# Designing a minibinder against a bacterial HEPN domain protein

The target is a bacterial protein containing a HEPN domain. Its binding site is helical, comprising Lys12, Asp16 and a stretch from Lys103 to Gln118 that includes Tyr110, Phe111, Leu114 and His115.

Target sequence: MIEPLGYLDFAKEILDSIPITEIKIRTAVNRAYYAVYLYAADKYSQAKGNDPSIEAIIRSHARFIKELKLEASQPLQTLGNQLNDLKQDREKADYEYRANVSKNSAQKSYFQALHIKQTVDTAFSSFIG

The binder has 63 residues and meets this site with two helices.

Starting binder: MTVEELEEELDRLFQEAIEYVERAEKNDDPEATQRAYRAFSKRIAEVEKELEEAERKEKEERS

A model of the two together, with the target as the first chain:
């Protein structure tokens, strides 16, 4: 068993590595996104009592993001928007092999992932506590 | 500044931003963390704009 945020630590290691390559850059974006997606999904599932119906929702990234945006809670709506933006970065890194993904853009994605983690912590500390 | 210089500046800025935010989170200081996100995001956007302009100028010089 692993902790989701371990992938975020790994993304940072990749971005700090020498030599940096575009494959490493793209991999770091992918790892950063999945780290905070899984972290958000885990906290959301816990807040909803780990109901099996929630597992179906969080299995689909698009569905989970949509559900967050429909929440009455402003922090959850913010989280949905943040995850959606980073998901677009991940999709580019994963699938647009003819595009260019710079180190700076991956650093921005990592910084956004840190912000998402904080949003998760804020959004769910009130539910759990 | 050249494209290379701006890329290096942006790299340093991200490193500073990441270190500050991670330290603020470790210290459980959410107000400092939120202020940092706002301040660094603004500075990052300013440098990104300069980099885009520099990249456009270099492309024009090559054509």
């Amino acid at each position: 068993m692993i902790e989701p945020l371990g992938y975020l630590d790994f993304a940072k290691e990749i971005l700090d590595s020498i030599p940096i390559t575009e494959i490493k850059i793209r991999t770091a974006v992918n790892r950063a996104y999945y780290a905070v997606y899984l972290y958000a999904a885990d906290k959301y599932s816990q807040a909803k009592g780990n109901d099996p119906s929630i597992e179906a929702i969080i299995r689909s990234h698009a569905r989970f993001i949509k559900e967050l945006k429909l929440e009455a809670s402003q922090p959850l709506q913010t989280l949905g928007n943040q995850l959606n933006d980073l998901k677009q970065d991940r999709e580019k890194a994963d699938y647009e092999y003819r595009a260019n993904v710079s180190k700076n853009s991956a650093q921005k994605s990592y910084f956004q992932a840190l912000h998402i983690k904080q949003t998760v912590d804020t959004a769910f500390s009130s539910f759990i506590g | 500044m050249t494209v290379e210089e701006l890329e290096e500046e942006l790299d340093r800025l991200f490193q500073e931003a990441i270190e500050y935010v991670e330290r603020a989170e470790k210290n459980d200081d959410p107000e400092a963390t939120q202020r940092a996100y706002r301040a660094f995001s603004k500075r990052i956007a300013e440098v990104e704009k300069e980099l885009e302009e520099a990249e456009r100028k270099e492309k024009e010089e090559r054509s």

Every structure and binding outcome here is a computer prediction, not a measurement. Each mutant is built on, and compared with, the best design so far, called the incumbent. Replacements are always in the binder.

## The edges of the site

What does p.Glu48Arg do to binding? It is predicted to impair binding greatly. Glu48, on the binder's second helix, packs against the target's Lys108 and forms a salt bridge with it. Arginine reverses the charge, and the binder adopts a different pose, with Arg48 near another positive target residue, Lys117. An acidic side chain seems to suit this lysine-rich surface better.

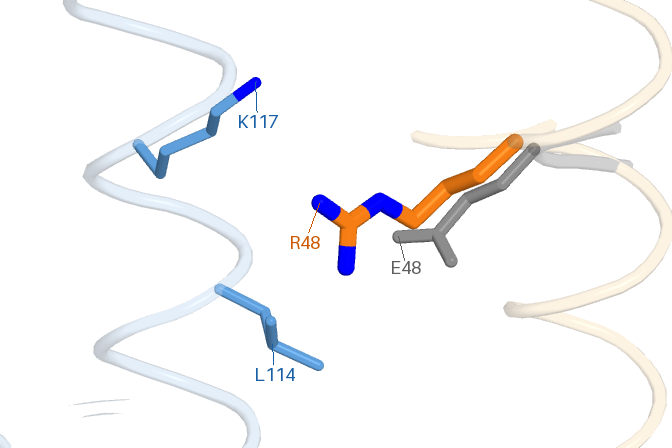
The p.Glu48Arg replacement near target Leu114 and Lys117, with the old binder laid onto the new pose; the old side chain is gray, the new one orange and target residues blue. These views use one predicted model apiece and draw its polar contacts as dashes; the text counts only contacts that most of the models share.

Is p.Gln34Arg likely to harm binding? No, it is predicted to be neutral. Both side chains at this second-helix position only graze the target's Gln118, so there is probably little at stake. The binder's Tyr37 stops packing against Gln118, at no evident cost. The starting design remains the incumbent.

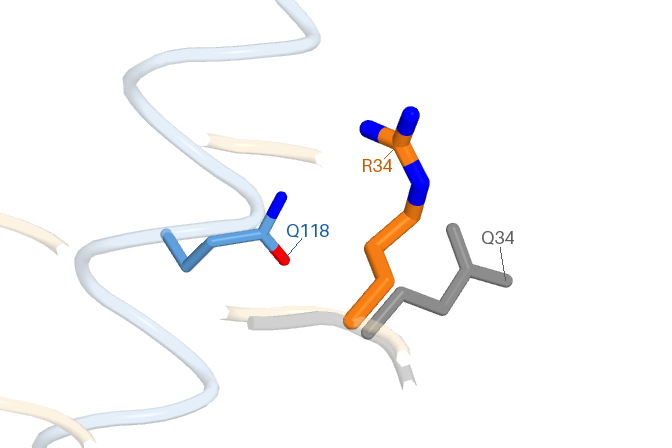
The p.Gln34Arg replacement beside target Gln118.

## The two helices around target Phe111

If the binder carried p.Leu10Thr/p.Phe14Thr, would it bind more strongly? No, predicted binding weakens sharply. On the first helix, Leu10 rests on the target's Asn104, while Phe14 spans Asn104, Gln107, Lys108 and Phe111. Thr10 instead packs against and hydrogen bonds to Lys108, and Thr14 reaches only Gln107 and Lys108. The binder's Asp11 also loses its polar contacts. Shrinking two hydrophobic side chains plausibly removes useful packing, though their effects cannot be separated.

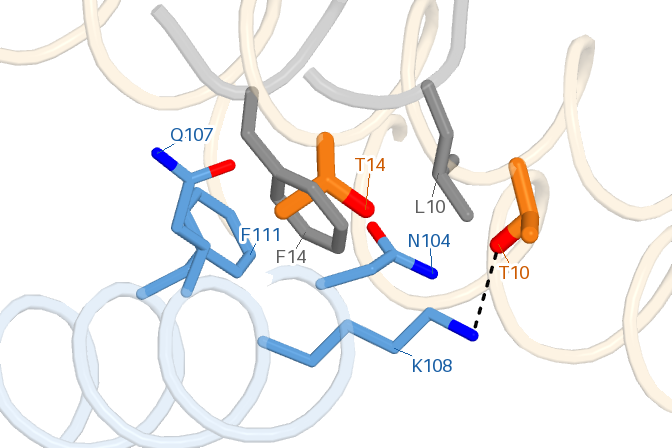
The p.Leu10Thr/p.Phe14Thr replacements with target Asn104, Gln107, Lys108 and Phe111.

For someone choosing a mutant to order, is p.Tyr37Trp better or worse than the incumbent? Worse; predicted binding drops. Tyr37, on the second helix, lies against the target's Phe111, Leu114 and His115, and hydrogen bonds to the backbone of the last two. Tryptophan keeps that packing but loses the backbone bonds, and its contact with Gln118 becomes a hydrogen bond. The binder's Val21 also leaves Phe111, so the larger ring may fit awkwardly.

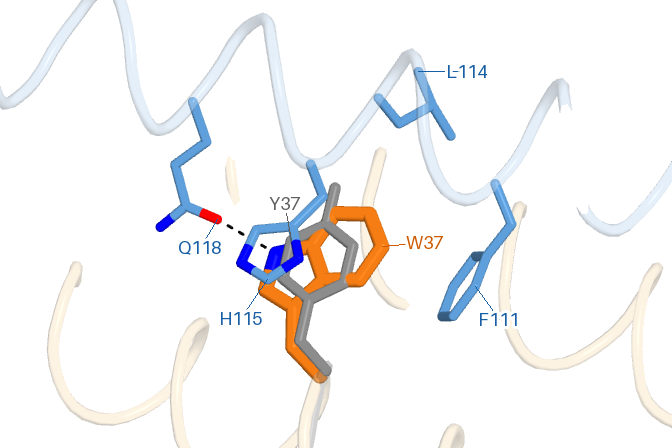
The p.Tyr37Trp replacement with target Phe111, Leu114, His115 and Gln118.

Is p.Ile18Tyr worse at binding than the incumbent? No, it is predicted to be better. Ile18, on the first helix, touches the target's Lys12, Tyr110 and Leu114. Tyrosine keeps these, reaches Phe111 and hydrogen bonds to the backbone of Gln107. The binder's Gln15 gains a hydrogen bond to Lys12, while its Glu22 loses one to Tyr110. A broad ring probably fills this partly aromatic patch more fully. This mutant becomes the incumbent.

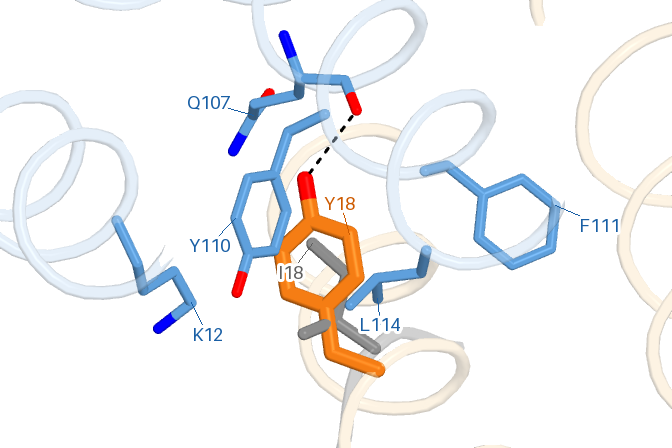
The p.Ile18Tyr replacement with target Lys12, Gln107, Tyr110, Phe111 and Leu114.

## Binder positions 11 and 37

Is p.Asp11Ala/p.Tyr37His deleterious to binding? Yes, the model predicts it is. On the first helix, Asp11 forms a salt bridge with the target's Lys103 and a hydrogen bond with Gln107, and alanine can make neither. His37 still packs against Phe111, Leu114 and His115, but without tyrosine's backbone hydrogen bonds. The lost polar contacts, the smaller and more polar ring, or both could be responsible.

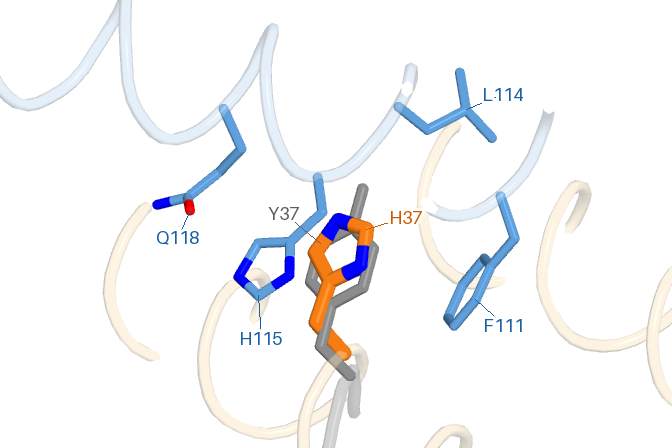
The p.Tyr37His replacement with target Phe111, Leu114, His115 and Gln118.

What does p.Asp11Pro do to binding? It severely impairs predicted binding. Proline packs against the target's Asn104 but gives up aspartate's links to Lys103 and Gln107. Along the same helix, Phe14 loses the target's Phe111 and Gln15 loses Lys12. Proline lacks the backbone hydrogen a helix needs, so it may disturb the placement of these neighbours.

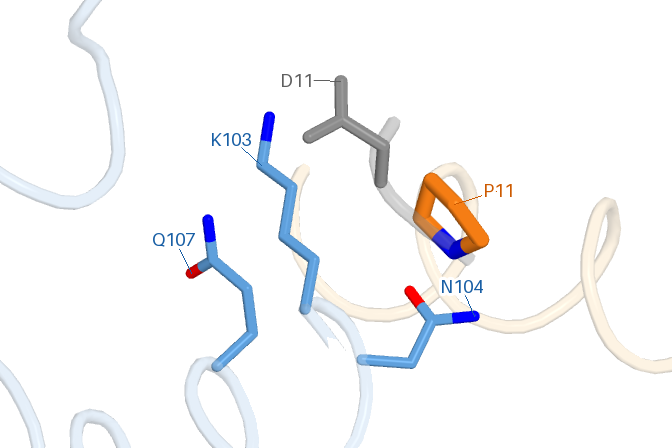
The p.Asp11Pro replacement with target Lys103, Asn104 and Gln107.

Is p.Asp11Ser/p.Tyr37Phe likely to be harmful? No, the prediction is that it benefits binding. Serine drops the salt bridge to the target's Lys103 but keeps a hydrogen bond to Gln107. Phe37 gives up the backbone hydrogen bonds while packing against Phe111, Leu114, His115 and now Gln118. The binder's Glu25 also gains a salt bridge with Lys117.

Neither replacement can take the credit alone. Still, the Lys103 salt bridge and the hydroxyl at position 37 are evidently dispensable together, which suggests that ring fit matters more to the tryptophan and histidine results than the lost backbone bonds do. Both replacements join Tyr18 in the new incumbent.

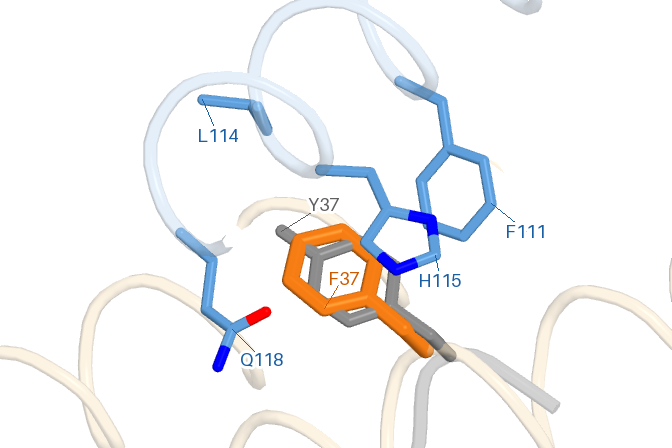
The p.Tyr37Phe replacement with target Phe111, Leu114, His115 and Gln118.

## The middle of the first helix

Would p.Phe14Leu make binding stronger? No, it is expected to weaken it greatly. In the incumbent, Phe14 packs against the target's Gln107, Lys108 and Phe111. Leucine keeps the first two and adds Asn104, but misses Phe111. The binder's Ser11 and Gln15 lose their hydrogen bonds too. Hydrophobicity alone seems insufficient here, and the ring's reach probably matters.

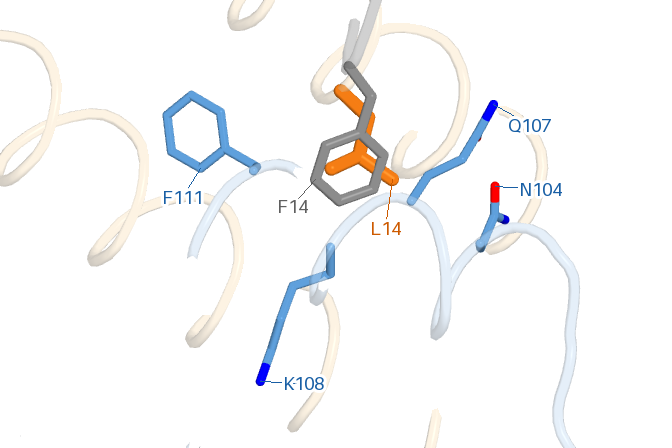
The p.Phe14Leu replacement with target Asn104, Gln107, Lys108 and Phe111.

Would p.Gln15Asn be a better or worse design to order? Neither; predicted binding is about the same. Gln15 hydrogen bonds to the target's Lys12 and Asp16, whereas the shorter asparagine only brushes Lys12 and Gln107. Those bonds apparently add little, perhaps because water can replace them. The incumbent keeps Gln15.

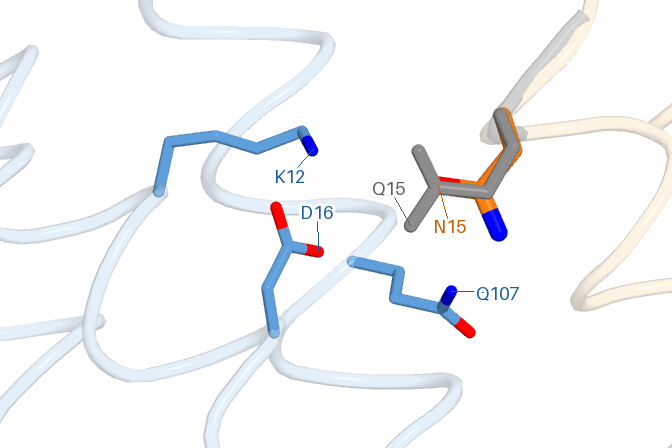
The p.Gln15Asn replacement with target Lys12, Asp16 and Gln107.

Does p.Glu7Arg/p.Phe14Tyr bind worse than the incumbent? Yes, far worse in the prediction. Glu7, early in the first helix, makes a backbone hydrogen bond with the target's Asn104. In the mutant the pose changes, leaving Arg7 grazing Gln118. Tyr14 abandons Gln107, Lys108 and Phe111 for Leu114, His115 and Gln118, and hydrogen bonds to the backbone of Leu114. The added hydroxyl may not fit the original site, though the charge reversal could also contribute.

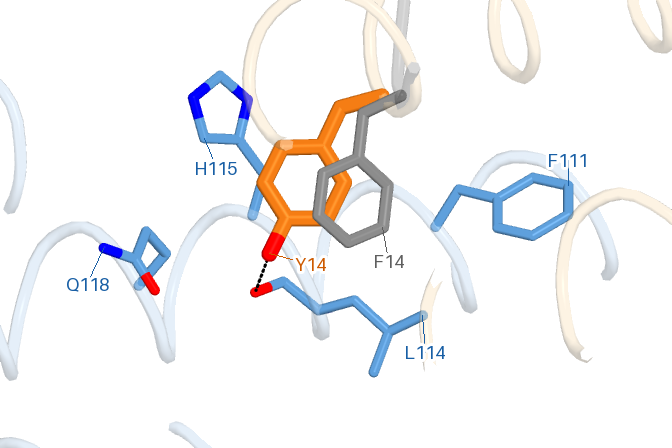
The p.Phe14Tyr replacement with target Phe111, Leu114, His115 and Gln118, with the old binder laid onto the new pose.

## The patch from target Tyr110 to Gln118

Is p.Phe37Val deleterious? Yes, strongly so in the model. Phe37 covers the target's Phe111, Leu114, His115 and Gln118, but valine reaches only His115. This short, branched side chain probably leaves much of the patch uncovered.

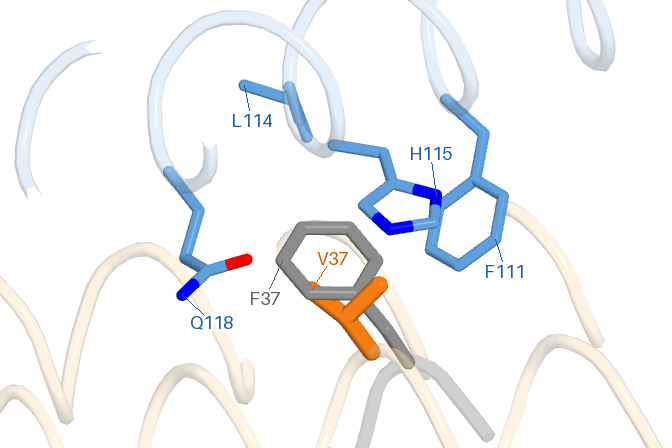
The p.Phe37Val replacement with target Phe111, Leu114, His115 and Gln118.

What does p.Tyr18Phe/p.Thr33Leu do to binding? It leaves predicted binding essentially unchanged. Phe18 cannot hydrogen bond to the backbone of the target's Gln107, but it packs against that residue and retains Lys12, Tyr110, Phe111 and Leu114. On the second helix, Leu33 rests on Gln118 as threonine does. The binder's Ser11 and Gln15 lose their hydrogen bonds with no net penalty, hinting that ring packing matters more. The incumbent stays.

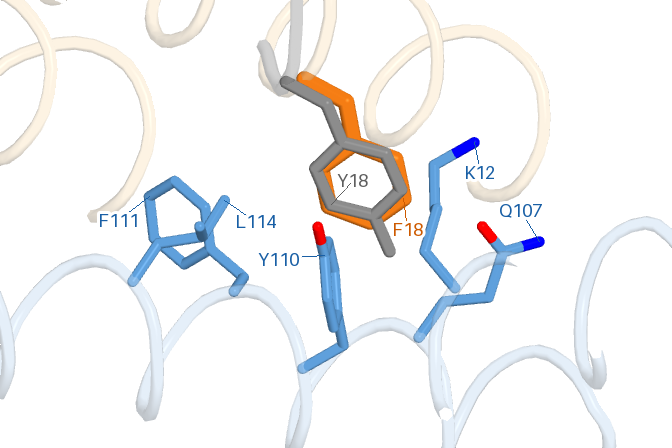
The p.Tyr18Phe replacement with target Lys12, Gln107, Tyr110, Phe111 and Leu114.

Is p.Ser41Tyr likely to hurt binding? No, its predicted effect is neutral. Ser41, on the second helix, scarcely meets the target's Phe111. Tyrosine packs against Phe111, Gln112 and His115 and hydrogen bonds to His115. The contacts do not explain why this brings no gain, and Ser41 is retained.

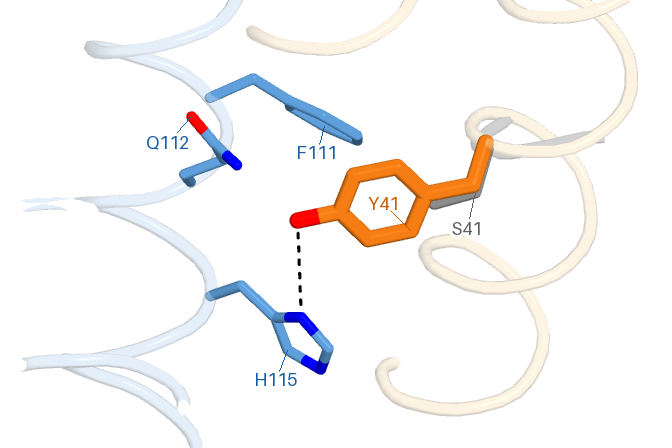
The p.Ser41Tyr replacement with target Phe111, Gln112 and His115.

If the binder carried p.Glu7Arg/p.Tyr18Phe, would binding strengthen? No, it is expected to stay about the same. Arg7 preserves the backbone hydrogen bond with the target's Asn104, and Phe18 again keeps tyrosine's packing without its hydrogen bond. The incumbent is unchanged. Since arginine is tolerated here, Tyr14 becomes the likelier cause of the altered pose in p.Glu7Arg/p.Phe14Tyr.

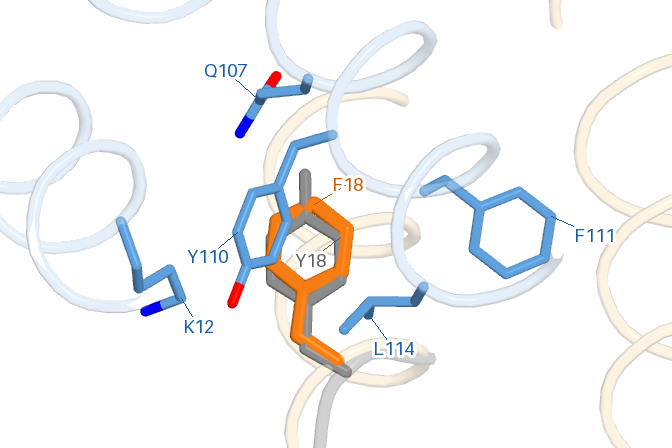
The p.Tyr18Phe replacement with target Lys12, Gln107, Tyr110, Phe111 and Leu114.

As a candidate to order, is p.Tyr18Met better or worse than the incumbent? Much worse; predicted binding drops steeply. Methionine touches the target's Lys12, Gln107, Tyr110 and Leu114, but loses Phe111 and the backbone hydrogen bond. The binder's Gln15 also loses its bond to Lys12. Other mutants give up these hydrogen bonds without harm, so the missing ring and its contact with Phe111 are the more probable explanation.

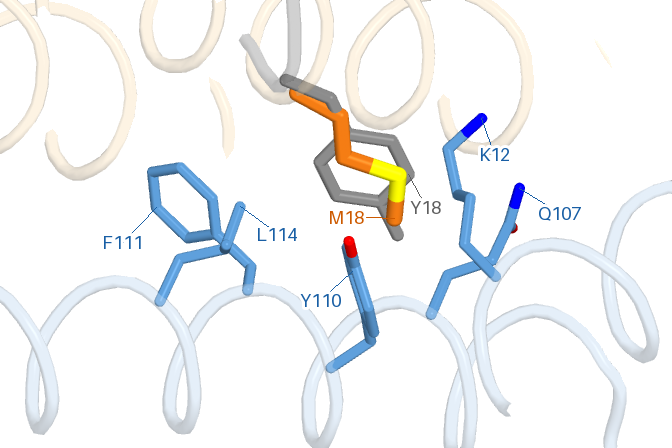
The p.Tyr18Met replacement with target Lys12, Gln107, Tyr110, Phe111 and Leu114.

## What the target asks of a binder

The best design overall carries p.Asp11Ser/p.Ile18Tyr/p.Tyr37Phe. It is predicted to bind better than the starting binder, and its interface is modelled with confidence.

Final binder: MTVEELEEELSRLFQEAYEYVERAEKNDDPEATQRAFRAFSKRIAEVEKELEEAERKEKEERS

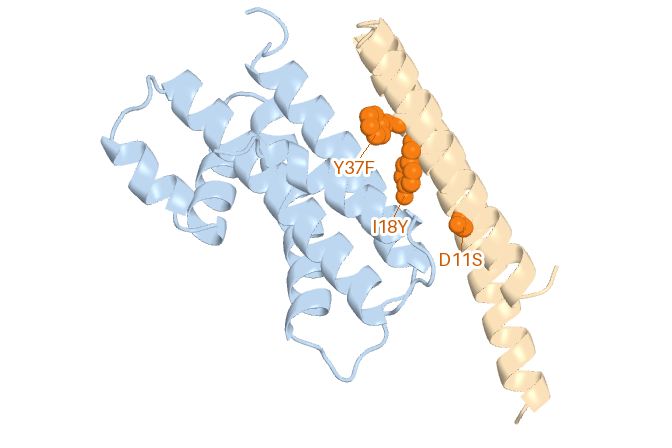
The whole final complex, with the target pale blue, the binder pale orange and the side chains that differ from the start as orange spheres.

The predictions favor three aromatic binder residues around the target's Phe111: phenylalanine at 14, tyrosine or phenylalanine at 18, and phenylalanine at 37, where tyrosine also serves. The binder's Ala17, Phe40 and Ile44 pack against Phe111 as well, but are untested. At the edges, the predictions favor keeping Glu48 opposite the target's Lys108, and a polar residue at 11, such as serine, that can hydrogen bond to Gln107. Binder positions 7, 15, 33, 34 and 41 appear more forgiving.

They disfavor non-aromatic side chains at 14, 18 and 37, tryptophan at 37, proline at 11 and arginine at 48. Tyrosine at 14 and histidine at 37 are also suspect, although each is tested only alongside another replacement. Overall, well-fitted rings against Phe111 appear to count for more than extra hydrogen bonds.